Substitutions in a nanobody designed against a Limisphaerales nucleotidyltransferase family protein

The target was a nucleotidyltransferase family protein from Limisphaerales, possibly a single domain of it: MRTCGILLAAGRARRMGQPKLLLPWGHSTVLATVADAFLGAGLDPVLVVVGPGSEALRAALTGRPVRLVENPDPEGEMLRSVRCGLSAAPKDADAFAVSPADLPGLTAELIRGLLTGHERLGGKITVPVWQGRRGHPLIFAAELRAEVLSRFDGVGLRGLLEAHAAEVREWPAPDASPLLDFDTPEDYARGLARWKTARAGGDPR

The starting nanobody, numbered sequentially along the chain, was: QVQLVESGGALVQPGGSLRLSCAASGFTLSNYVTRWYRQAPGKEREWVAGMAIDPDITSYEDSVKGRFTISRDDARNTVYLQMNSLKPEDTAVYYCNVNVGRDYWGQGTQVTVSS

Backbone model:
Amino acid sequence: MRTCGILLAAGRARRMGQPKLLLPWGHSTVLATVADAFLGAGLDPVLVVVGPGSEALRAALTGRPVRLVENPDPEGEMLRSVRCGLSAAPKDADAFAVSPADLPGLTAELIRGLLTGHERLGGKITVPVWQGRRGHPLIFAAELRAEVLSRFDGVGLRGLLEAHAAEVREWPAPDASPLLDFDTPEDYARGLARWKTARAGGDPR
Amino acid sequence: QVQLVESGGALVQPGGSLRLSCAASGFTLSNYVTRWYRQAPGKEREWVAGMAIDPDITSYEDSVKGRFTISRDDARNTVYLQMNSLKPEDTAVYYCNVNVGRDYWGQGTQVTVSS
């Protein structure tokens, strides 16, 4: 099964006062950390959807086998960025894994588990769940591509989940990382502290 | 000024055909996803068909699949809905829709399928 990864990196970080995807995370940036998780999970290709004036994001990804895709109008709804990724994706992909790029807690191991869950749970759409809450990445079968490209304006991928509710499978995530995005400096500091504590606390794997 | 004008609605017998048109002005239609919706009396507006920016990529609600076809004429800045094998349950006001920063709707065109 070939799954194309789509990272959504076109959004503005108004509440951060600085480009949040370029903030440090361990020995890397937020953006490069999530891109490496996608690559390490075996997603192929990995597309990073960026807005105009994205030179710094490109520099942060130097040396990584990712492909940047431009959304020329990132002020619109997030669905436009998803569509930019889908339009650039290989036509022979079997599935897509879509995520905002501001979840630096995601790991290759978690995403591999989610991909295996998608194959085994037998649905067209798979979402990770932690403590009753749905998170990212979202995986959906390639047969839904045309519908995403032509239907859900104004409602986004939530509309896809609603229209295909019988084909949605919830995958139990091993931790909260699918939910740990950030929008404020306080969110970032808390997420980073949590990430550091989890590594120091002797997580077996 | 963004404007959408539907036409082509009529009274037809079951099994008949109609072609609806939606003429767009104030923007280039081929740069946007275009959709048809319908609203039957006493019901909520429902999605019928959509066309991505690539006109070869289309999708349809299950009850119209195989009977309805969305198409676009870029030279006329117009999107169409060809409706074949019409049934009484297709009776509705039909709207075209585009999102150009926000949702724009036409005034609607009445299709009535009655014996």

All structures and changes in binding described here came from prediction, and none was measured.

The first mutant changed Val100 to Leu in the nanobody's CDR3 and was expected to help. Neither side chain made steady contact with the target, so the interface did not explain the gain. This mutant became the parent, the best design so far and the one on which further substitutions were made and judged.

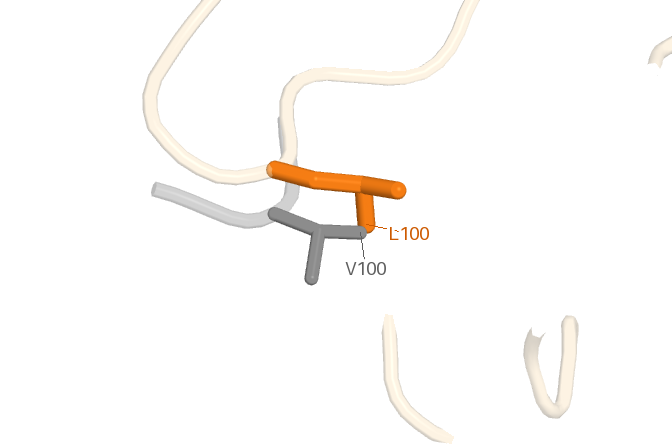
Val100 to Leu, with the old side chain gray and the new one orange; target residues, blue in these close-ups, are too distant to be drawn here. These views use one predicted model apiece and draw its polar contacts as dashes; the description keeps to bonds found in a majority of the models.

Changing Val33 to Arg and Arg35 to Thr in CDR1, together with Met51 to Tyr in CDR2, was computed to be strongly unfavorable. In the parent, Val33 rested against target Ser150, Met51 grazed the same residue, and Arg35 formed a salt bridge with target Asp153. The mutant could not be placed reliably on the target. Loss of the salt bridge and crowding near Ser150 were both plausible causes, but the three substitutions could not be separated.

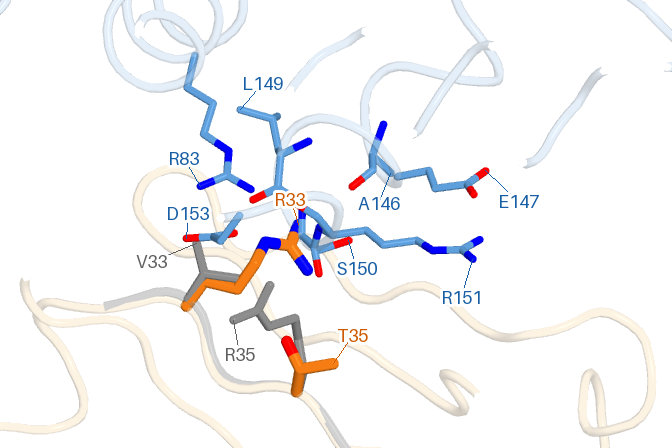
Val33 to Arg and Arg35 to Thr, overlaid on the parent's pose, with target residues including Arg83, Ser150, Arg151 and Asp153.

Asn31 to Ser, in CDR1, was computed to be favorable. The position had no lasting contact with the target before or after, which left the benefit of the smaller polar side chain unexplained. Ser31 was carried forward.

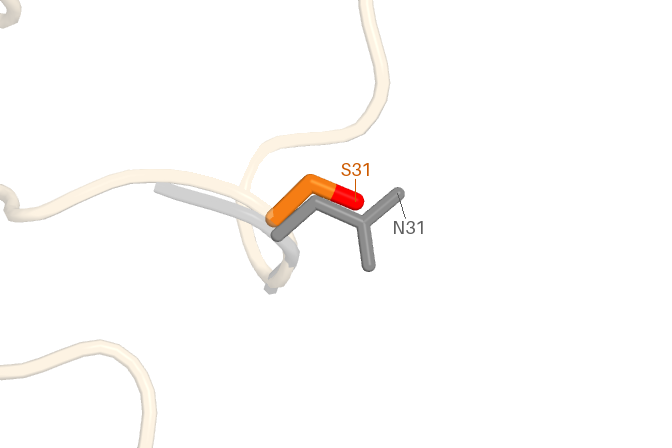
Asn31 to Ser, with no target residue near enough to be drawn.

Replacing Ala52 with Ile in CDR2 was expected to hurt binding severely. The alanine methyl group had packed against Leu149 and Ser150 on a target helix, whereas the mutant had no dependable binding pose. A larger hydrophobic residue can improve packing where there is a cavity to fill, but this close fit probably left no room for a branched side chain. Ala52 was retained.

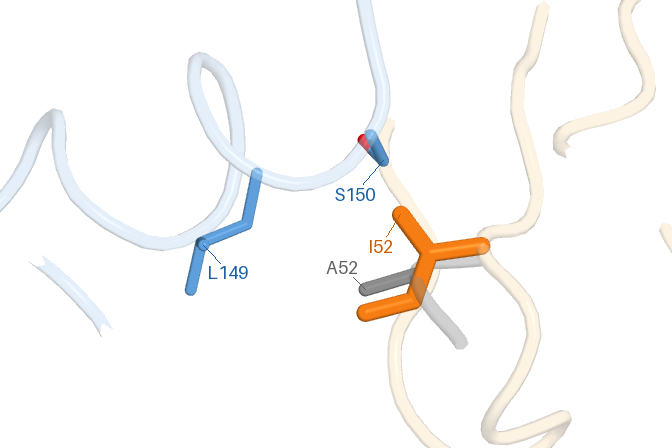
Ala52 to Ile, beside target Leu149 and Ser150.

A CDR2 mutant combining Gly50 to Thr, Ile57 to Ala and Ser59 to Arg was computed to be highly unfavorable. In the parent, Gly50 lightly touched target Ser150, Ile57 covered target Ala146 and Leu149, and Ser59 lay against target Glu147 while hydrogen bonding to Ser150. No reliable complex was obtained for the mutant. It shortened a hydrophobic contact and added bulk at two positions facing the helix, and any of these changes could have been responsible.

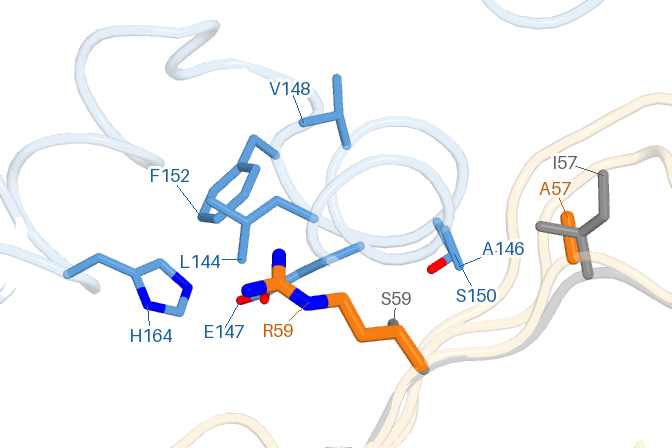
Ser59 to Arg and Ile57 to Ala, overlaid on the parent's pose, with target residues including Ala146, Glu147 and Ser150.

For Asn99 to Asp in CDR3, the computed effect was also strongly unfavorable. The neutral asparagine had packed against target Asp153, and with aspartate in its place the nanobody's position became uncertain. Because the two side chains are almost the same size, repulsion between neighboring carboxylates was the likeliest explanation.

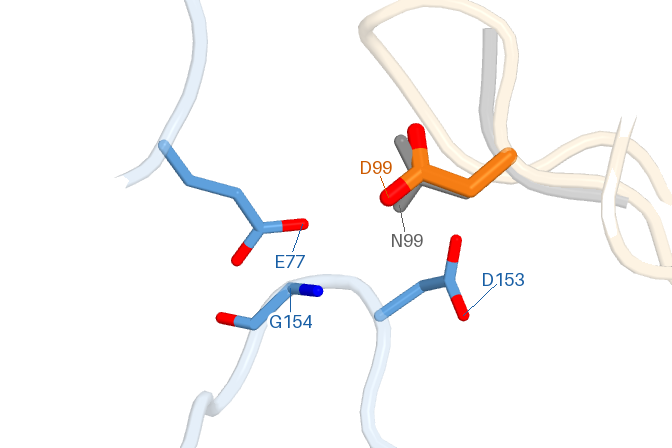
Asn99 to Asp, overlaid on the parent's pose, near target Glu77, Asp153 and Gly154.

Arg35 to Tyr was expected to hurt considerably. The arginine had packed against target Arg151 and Asp153, hydrogen bonded to the Arg151 backbone and formed the salt bridge with Asp153. Tyrosine kept the packing and hydrogen bonded to both the side chain and backbone of Asp153, while nanobody Ser59 gained a hydrogen bond to the backbone of target Ser150. These neutral interactions apparently could not replace the pairing of opposite charges, and Arg35 stayed.

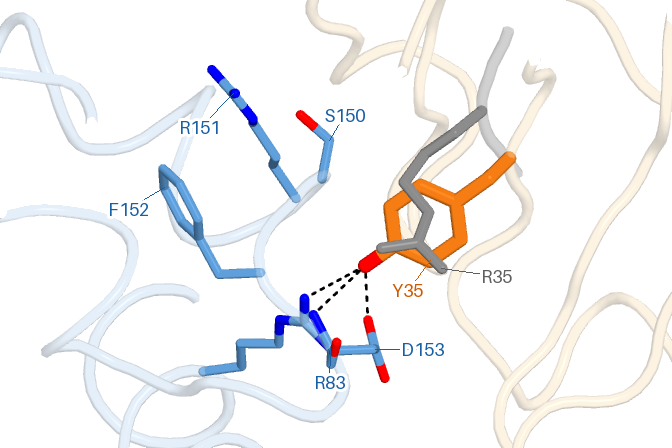
Arg35 to Tyr, with target Arg83, Ser150, Arg151, Phe152 and Asp153.

The next mutant combined Leu29 to Phe in CDR1 with Asn99 to Tyr and Leu100 to Ile in CDR3, and it was expected to help. Positions 29 and 100 made no steady target contact in either form. Whereas Asn99 had packed only against target Asp153, the tyrosine reached Gly154 as well. Glycine leaves the backbone exposed, which can suit a flat aromatic ring, but the gain could not be assigned to one substitution. All three entered the new parent.

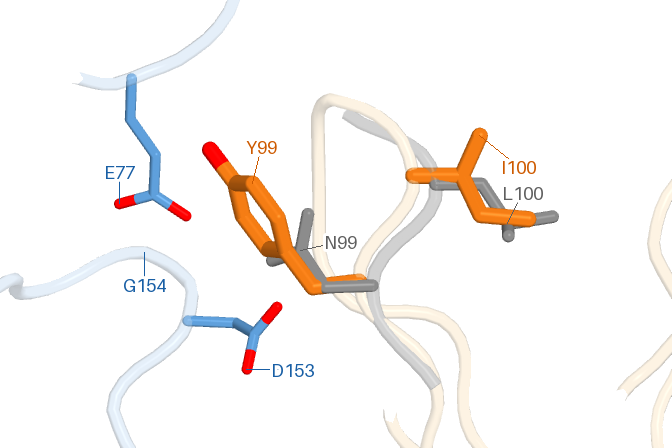
Asn99 to Tyr and Leu100 to Ile, with target Glu77, Asp153 and Gly154.

Gly50 to Tyr was computed to be very unfavorable. The glycine had made only glancing contact with target Ser150, yet its replacement left no credible pose. So little contact did not necessarily mean spare room: the absence of a side chain may have been what let this part of the nanobody approach the helix.

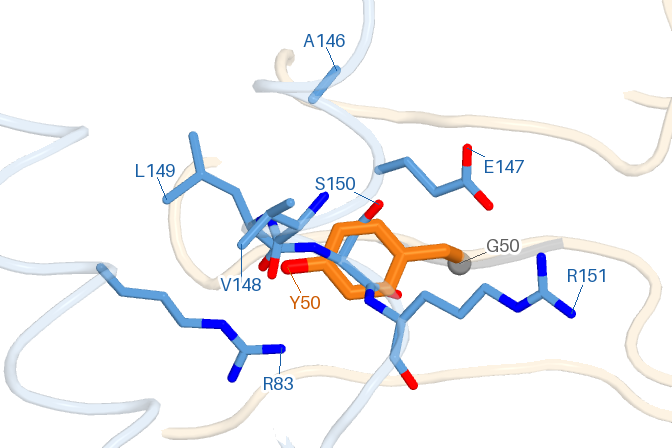
Gly50 to Tyr, overlaid on the parent's pose, with target residues including Glu147, Leu149, Ser150 and Arg151.

Three CDR3 substitutions made together, Tyr99 to Glu, Gly101 to Lys and Asp103 to Phe, were expected to hurt greatly. Of the original residues, only Tyr99 had steadily engaged the target, at Asp153 and Gly154, and the mutant could not be positioned with confidence. An acid at position 99 may again have been repelled by Asp153, although the other two substitutions could also have altered the loop's shape.

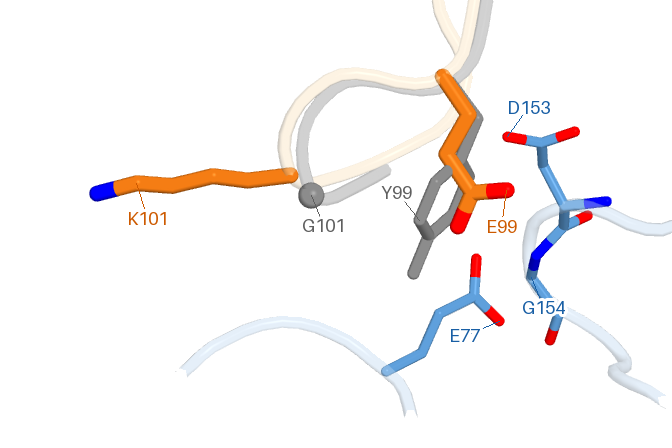
Tyr99 to Glu and Gly101 to Lys, overlaid on the parent's pose, near target Glu77, Asp153 and Gly154.

Gly50 to Thr, this time on its own, was computed to be strongly unfavorable. The light contact with target Ser150 gave way to an unresolved binding arrangement. Threonine is much smaller than tyrosine, so the space here appeared to be very limited. This substitution might by itself have accounted for the poor result of the earlier CDR2 triple mutant, which therefore said little about positions 57 and 59.

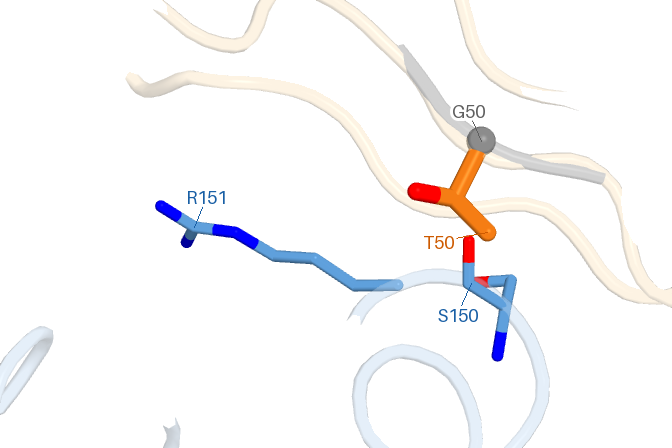
Gly50 to Thr, overlaid on the parent's pose, beside target Ser150 and Arg151.

Exchanging Val33 for Thr was computed to be favorable. Valine had packed against target Ser150 and Asp153, while threonine, similar in shape but bearing a hydroxyl, hydrogen bonded to Asp153. Nearby, framework Trp47 gained packing against target Glu147. Nanobody Arg35 kept its salt bridge, but lost its packing on target Arg151 and its hydrogen bonds to the Arg151 and Asp153 backbones, and came close to the like charge of target Arg83. A polar partner for the Asp153 carboxylate seemed to outweigh these costs, and Thr33 was carried forward.

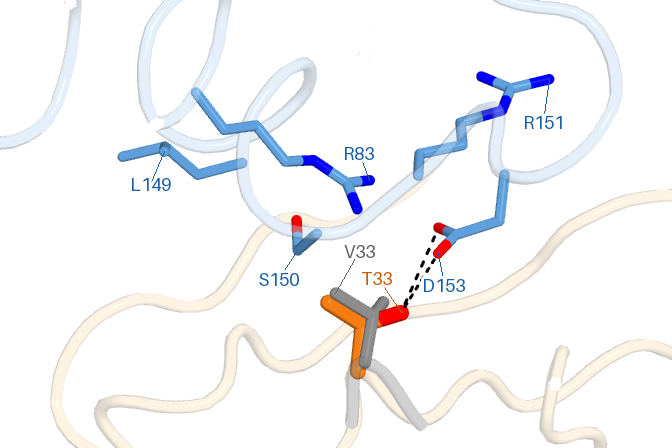
Val33 to Thr, with target Arg83, Leu149, Ser150, Arg151 and Asp153.

Arg35 to His was expected to hurt. Histidine removed the like-charge approach to target Arg83, packed against target Arg151 and hydrogen bonded to target Asp153 and the Ser150 backbone, but it formed no salt bridge. Nanobody Thr33 switched its hydrogen bond from Asp153 to Arg83 and packed against Ser150 and Asp153, while Trp47 lost contact with target Glu147. As with tyrosine, a largely neutral side chain appeared to be a poorer partner for Asp153 than arginine, despite the positive charge nearby.

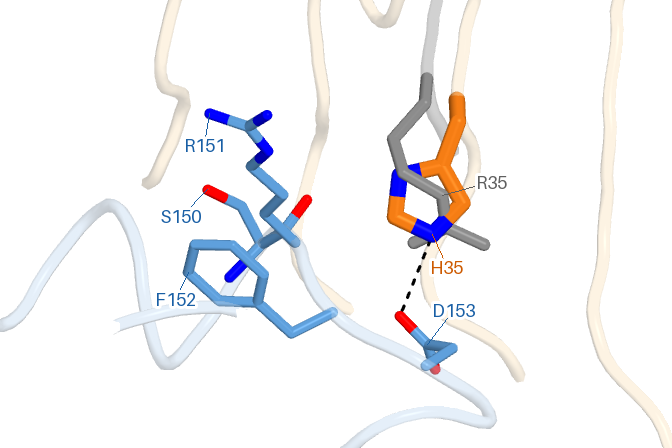
Arg35 to His, with target Ser150, Arg151, Phe152 and Asp153.

Together, Thr33 to Ile, Thr34 to Ser and Gly50 to Ser were computed to be highly unfavorable. In the parent, Thr33 hydrogen bonded to target Asp153, and Thr34 and Gly50 just brushed target Ser150. The mutant yielded no trustworthy pose. Isoleucine could not supply that hydrogen bond, and serine added a side chain at the apparently cramped position 50, but their individual effects remained unknown.

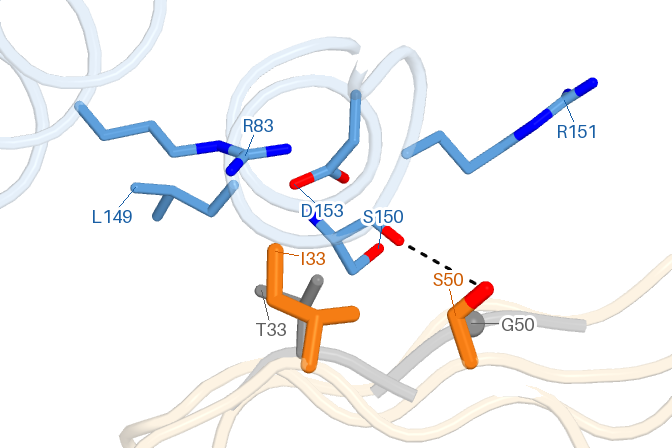
Thr33 to Ile and Gly50 to Ser, with target residues including Ser150, Arg151 and Asp153.

The computed effect of Ile57 to Asp was unfavorable. Isoleucine's packing against target Ala146 and Leu149 was replaced by a salt bridge to target Arg145, and the nanobody shifted. Its Thr33 and Arg35 now packed against target Ser150, and Trp47 hydrogen bonded to the Ser150 backbone. Thr33 lost its hydrogen bond to target Asp153, Arg35 its packing on Asp153, and Trp47 its packing on target Glu147. The new charge pair seemingly did not repay the loss of hydrophobic contact and the disturbance elsewhere, so Ile57 was kept.

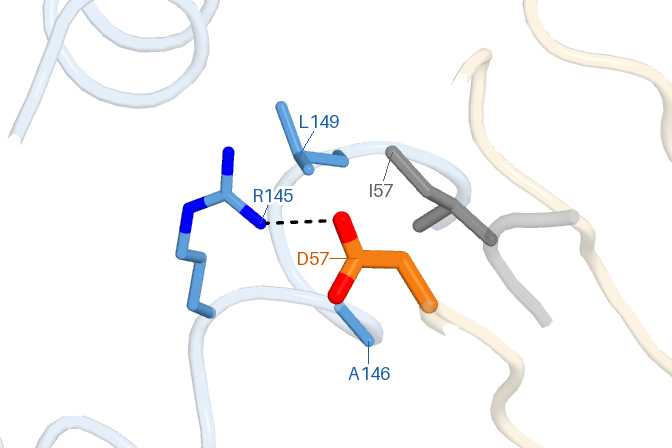
Ile57 to Asp, with target Arg145, Ala146 and Leu149.

Tyr99 to Phe, which removed only a hydroxyl, was expected to hurt substantially. Both rings packed against target Asp153 and Gly154. Elsewhere, nanobody Thr33 traded its hydrogen bond to Asp153 for one to target Arg83 and packed against Ser150 and Asp153, Arg35 moved away from Arg83, and Trp47 lost its contact with target Glu147. The hydroxyl may have helped to seat the nanobody on this polar surface, but no hydrogen bond was identified for it, and the contacts at position 99 did not explain so large an effect.

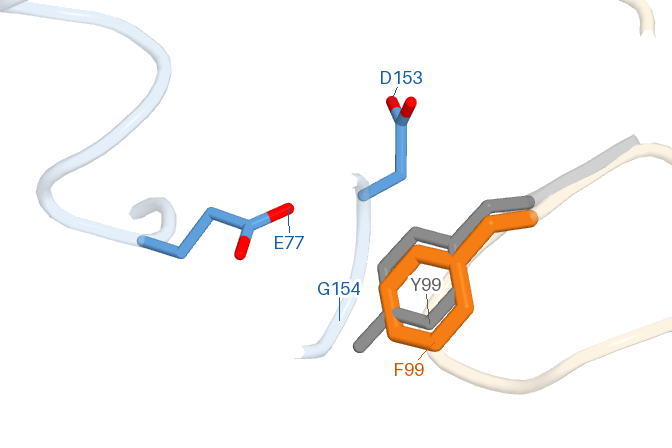
Tyr99 to Phe, with target Glu77, Asp153 and Gly154.

Gly50 to Phe was computed to be strongly unfavorable. The parent's glycine skimmed target Ser150, while the phenylalanine mutant had no well-defined placement. Alongside the tyrosine and threonine mutants, this suggested that the difficulty was side-chain bulk, whether polar or nonpolar.

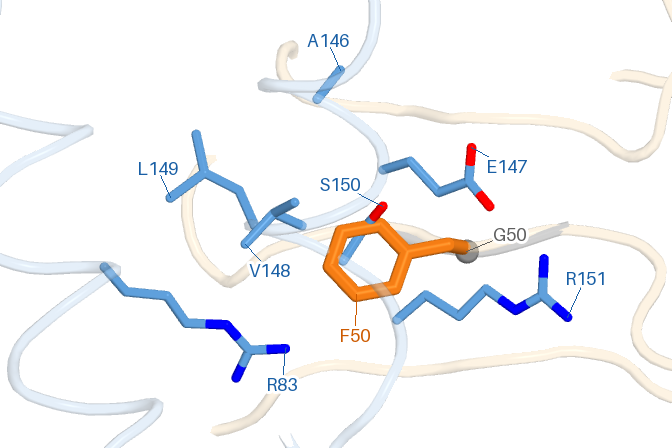
Gly50 to Phe, overlaid on the parent's pose, with target residues including Glu147, Leu149, Ser150 and Arg151.

The best design overall was the parent established by Val33 to Thr. It carried Phe29, Ser31, Thr33, Tyr99 and Ile100, had a confidently modelled interface, and was predicted to bind far better than the starting nanobody.

Its sequence was: QVQLVESGGALVQPGGSLRLSCAASGFTFSSYTTRWYRQAPGKEREWVAGMAIDPDITSYEDSVKGRFTISRDDARNTVYLQMNSLKPEDTAVYYCNVYIGRDYWGQGTQVTVSS

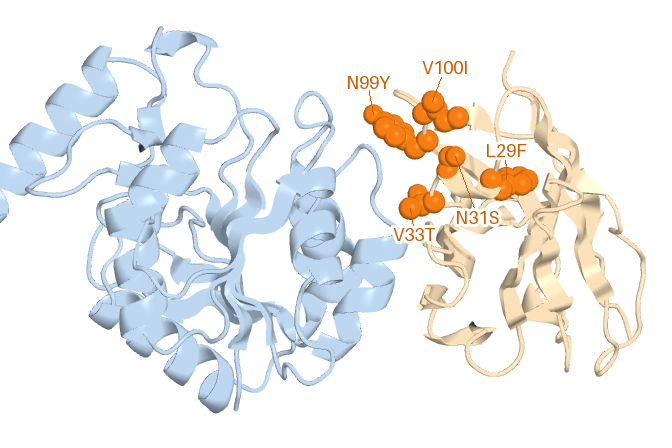
The final complex, with the target pale blue, the nanobody pale orange and the side chains that differ from the start shown as orange spheres.

Overall, the predictions favored a binder that engaged two adjoining parts of the target. At the loop containing Asp153, they favored arginine at nanobody position 35 for a salt bridge, threonine at 33 for a hydrogen bond, and tyrosine at 99 to pack against Asp153 and Gly154. Along the neighboring helix, they favored a small alanine at 52 against Leu149, a hydrophobic isoleucine at 57 over Ala146 and Leu149, and glycine at 50 beside Ser150. Nanobody Ser59, hydrogen bonded to target Ser150, and Trp47, packed against target Glu147 and Arg151, completed the interface, although neither was tested alone. Phe29, Ser31 and Ile100 were retained without any evident role in contacting the target. The changes to avoid were added bulk at positions 50 and 52, loss of the positive charge at 35, an acid at 57 or 99, and removal of the Tyr99 hydroxyl.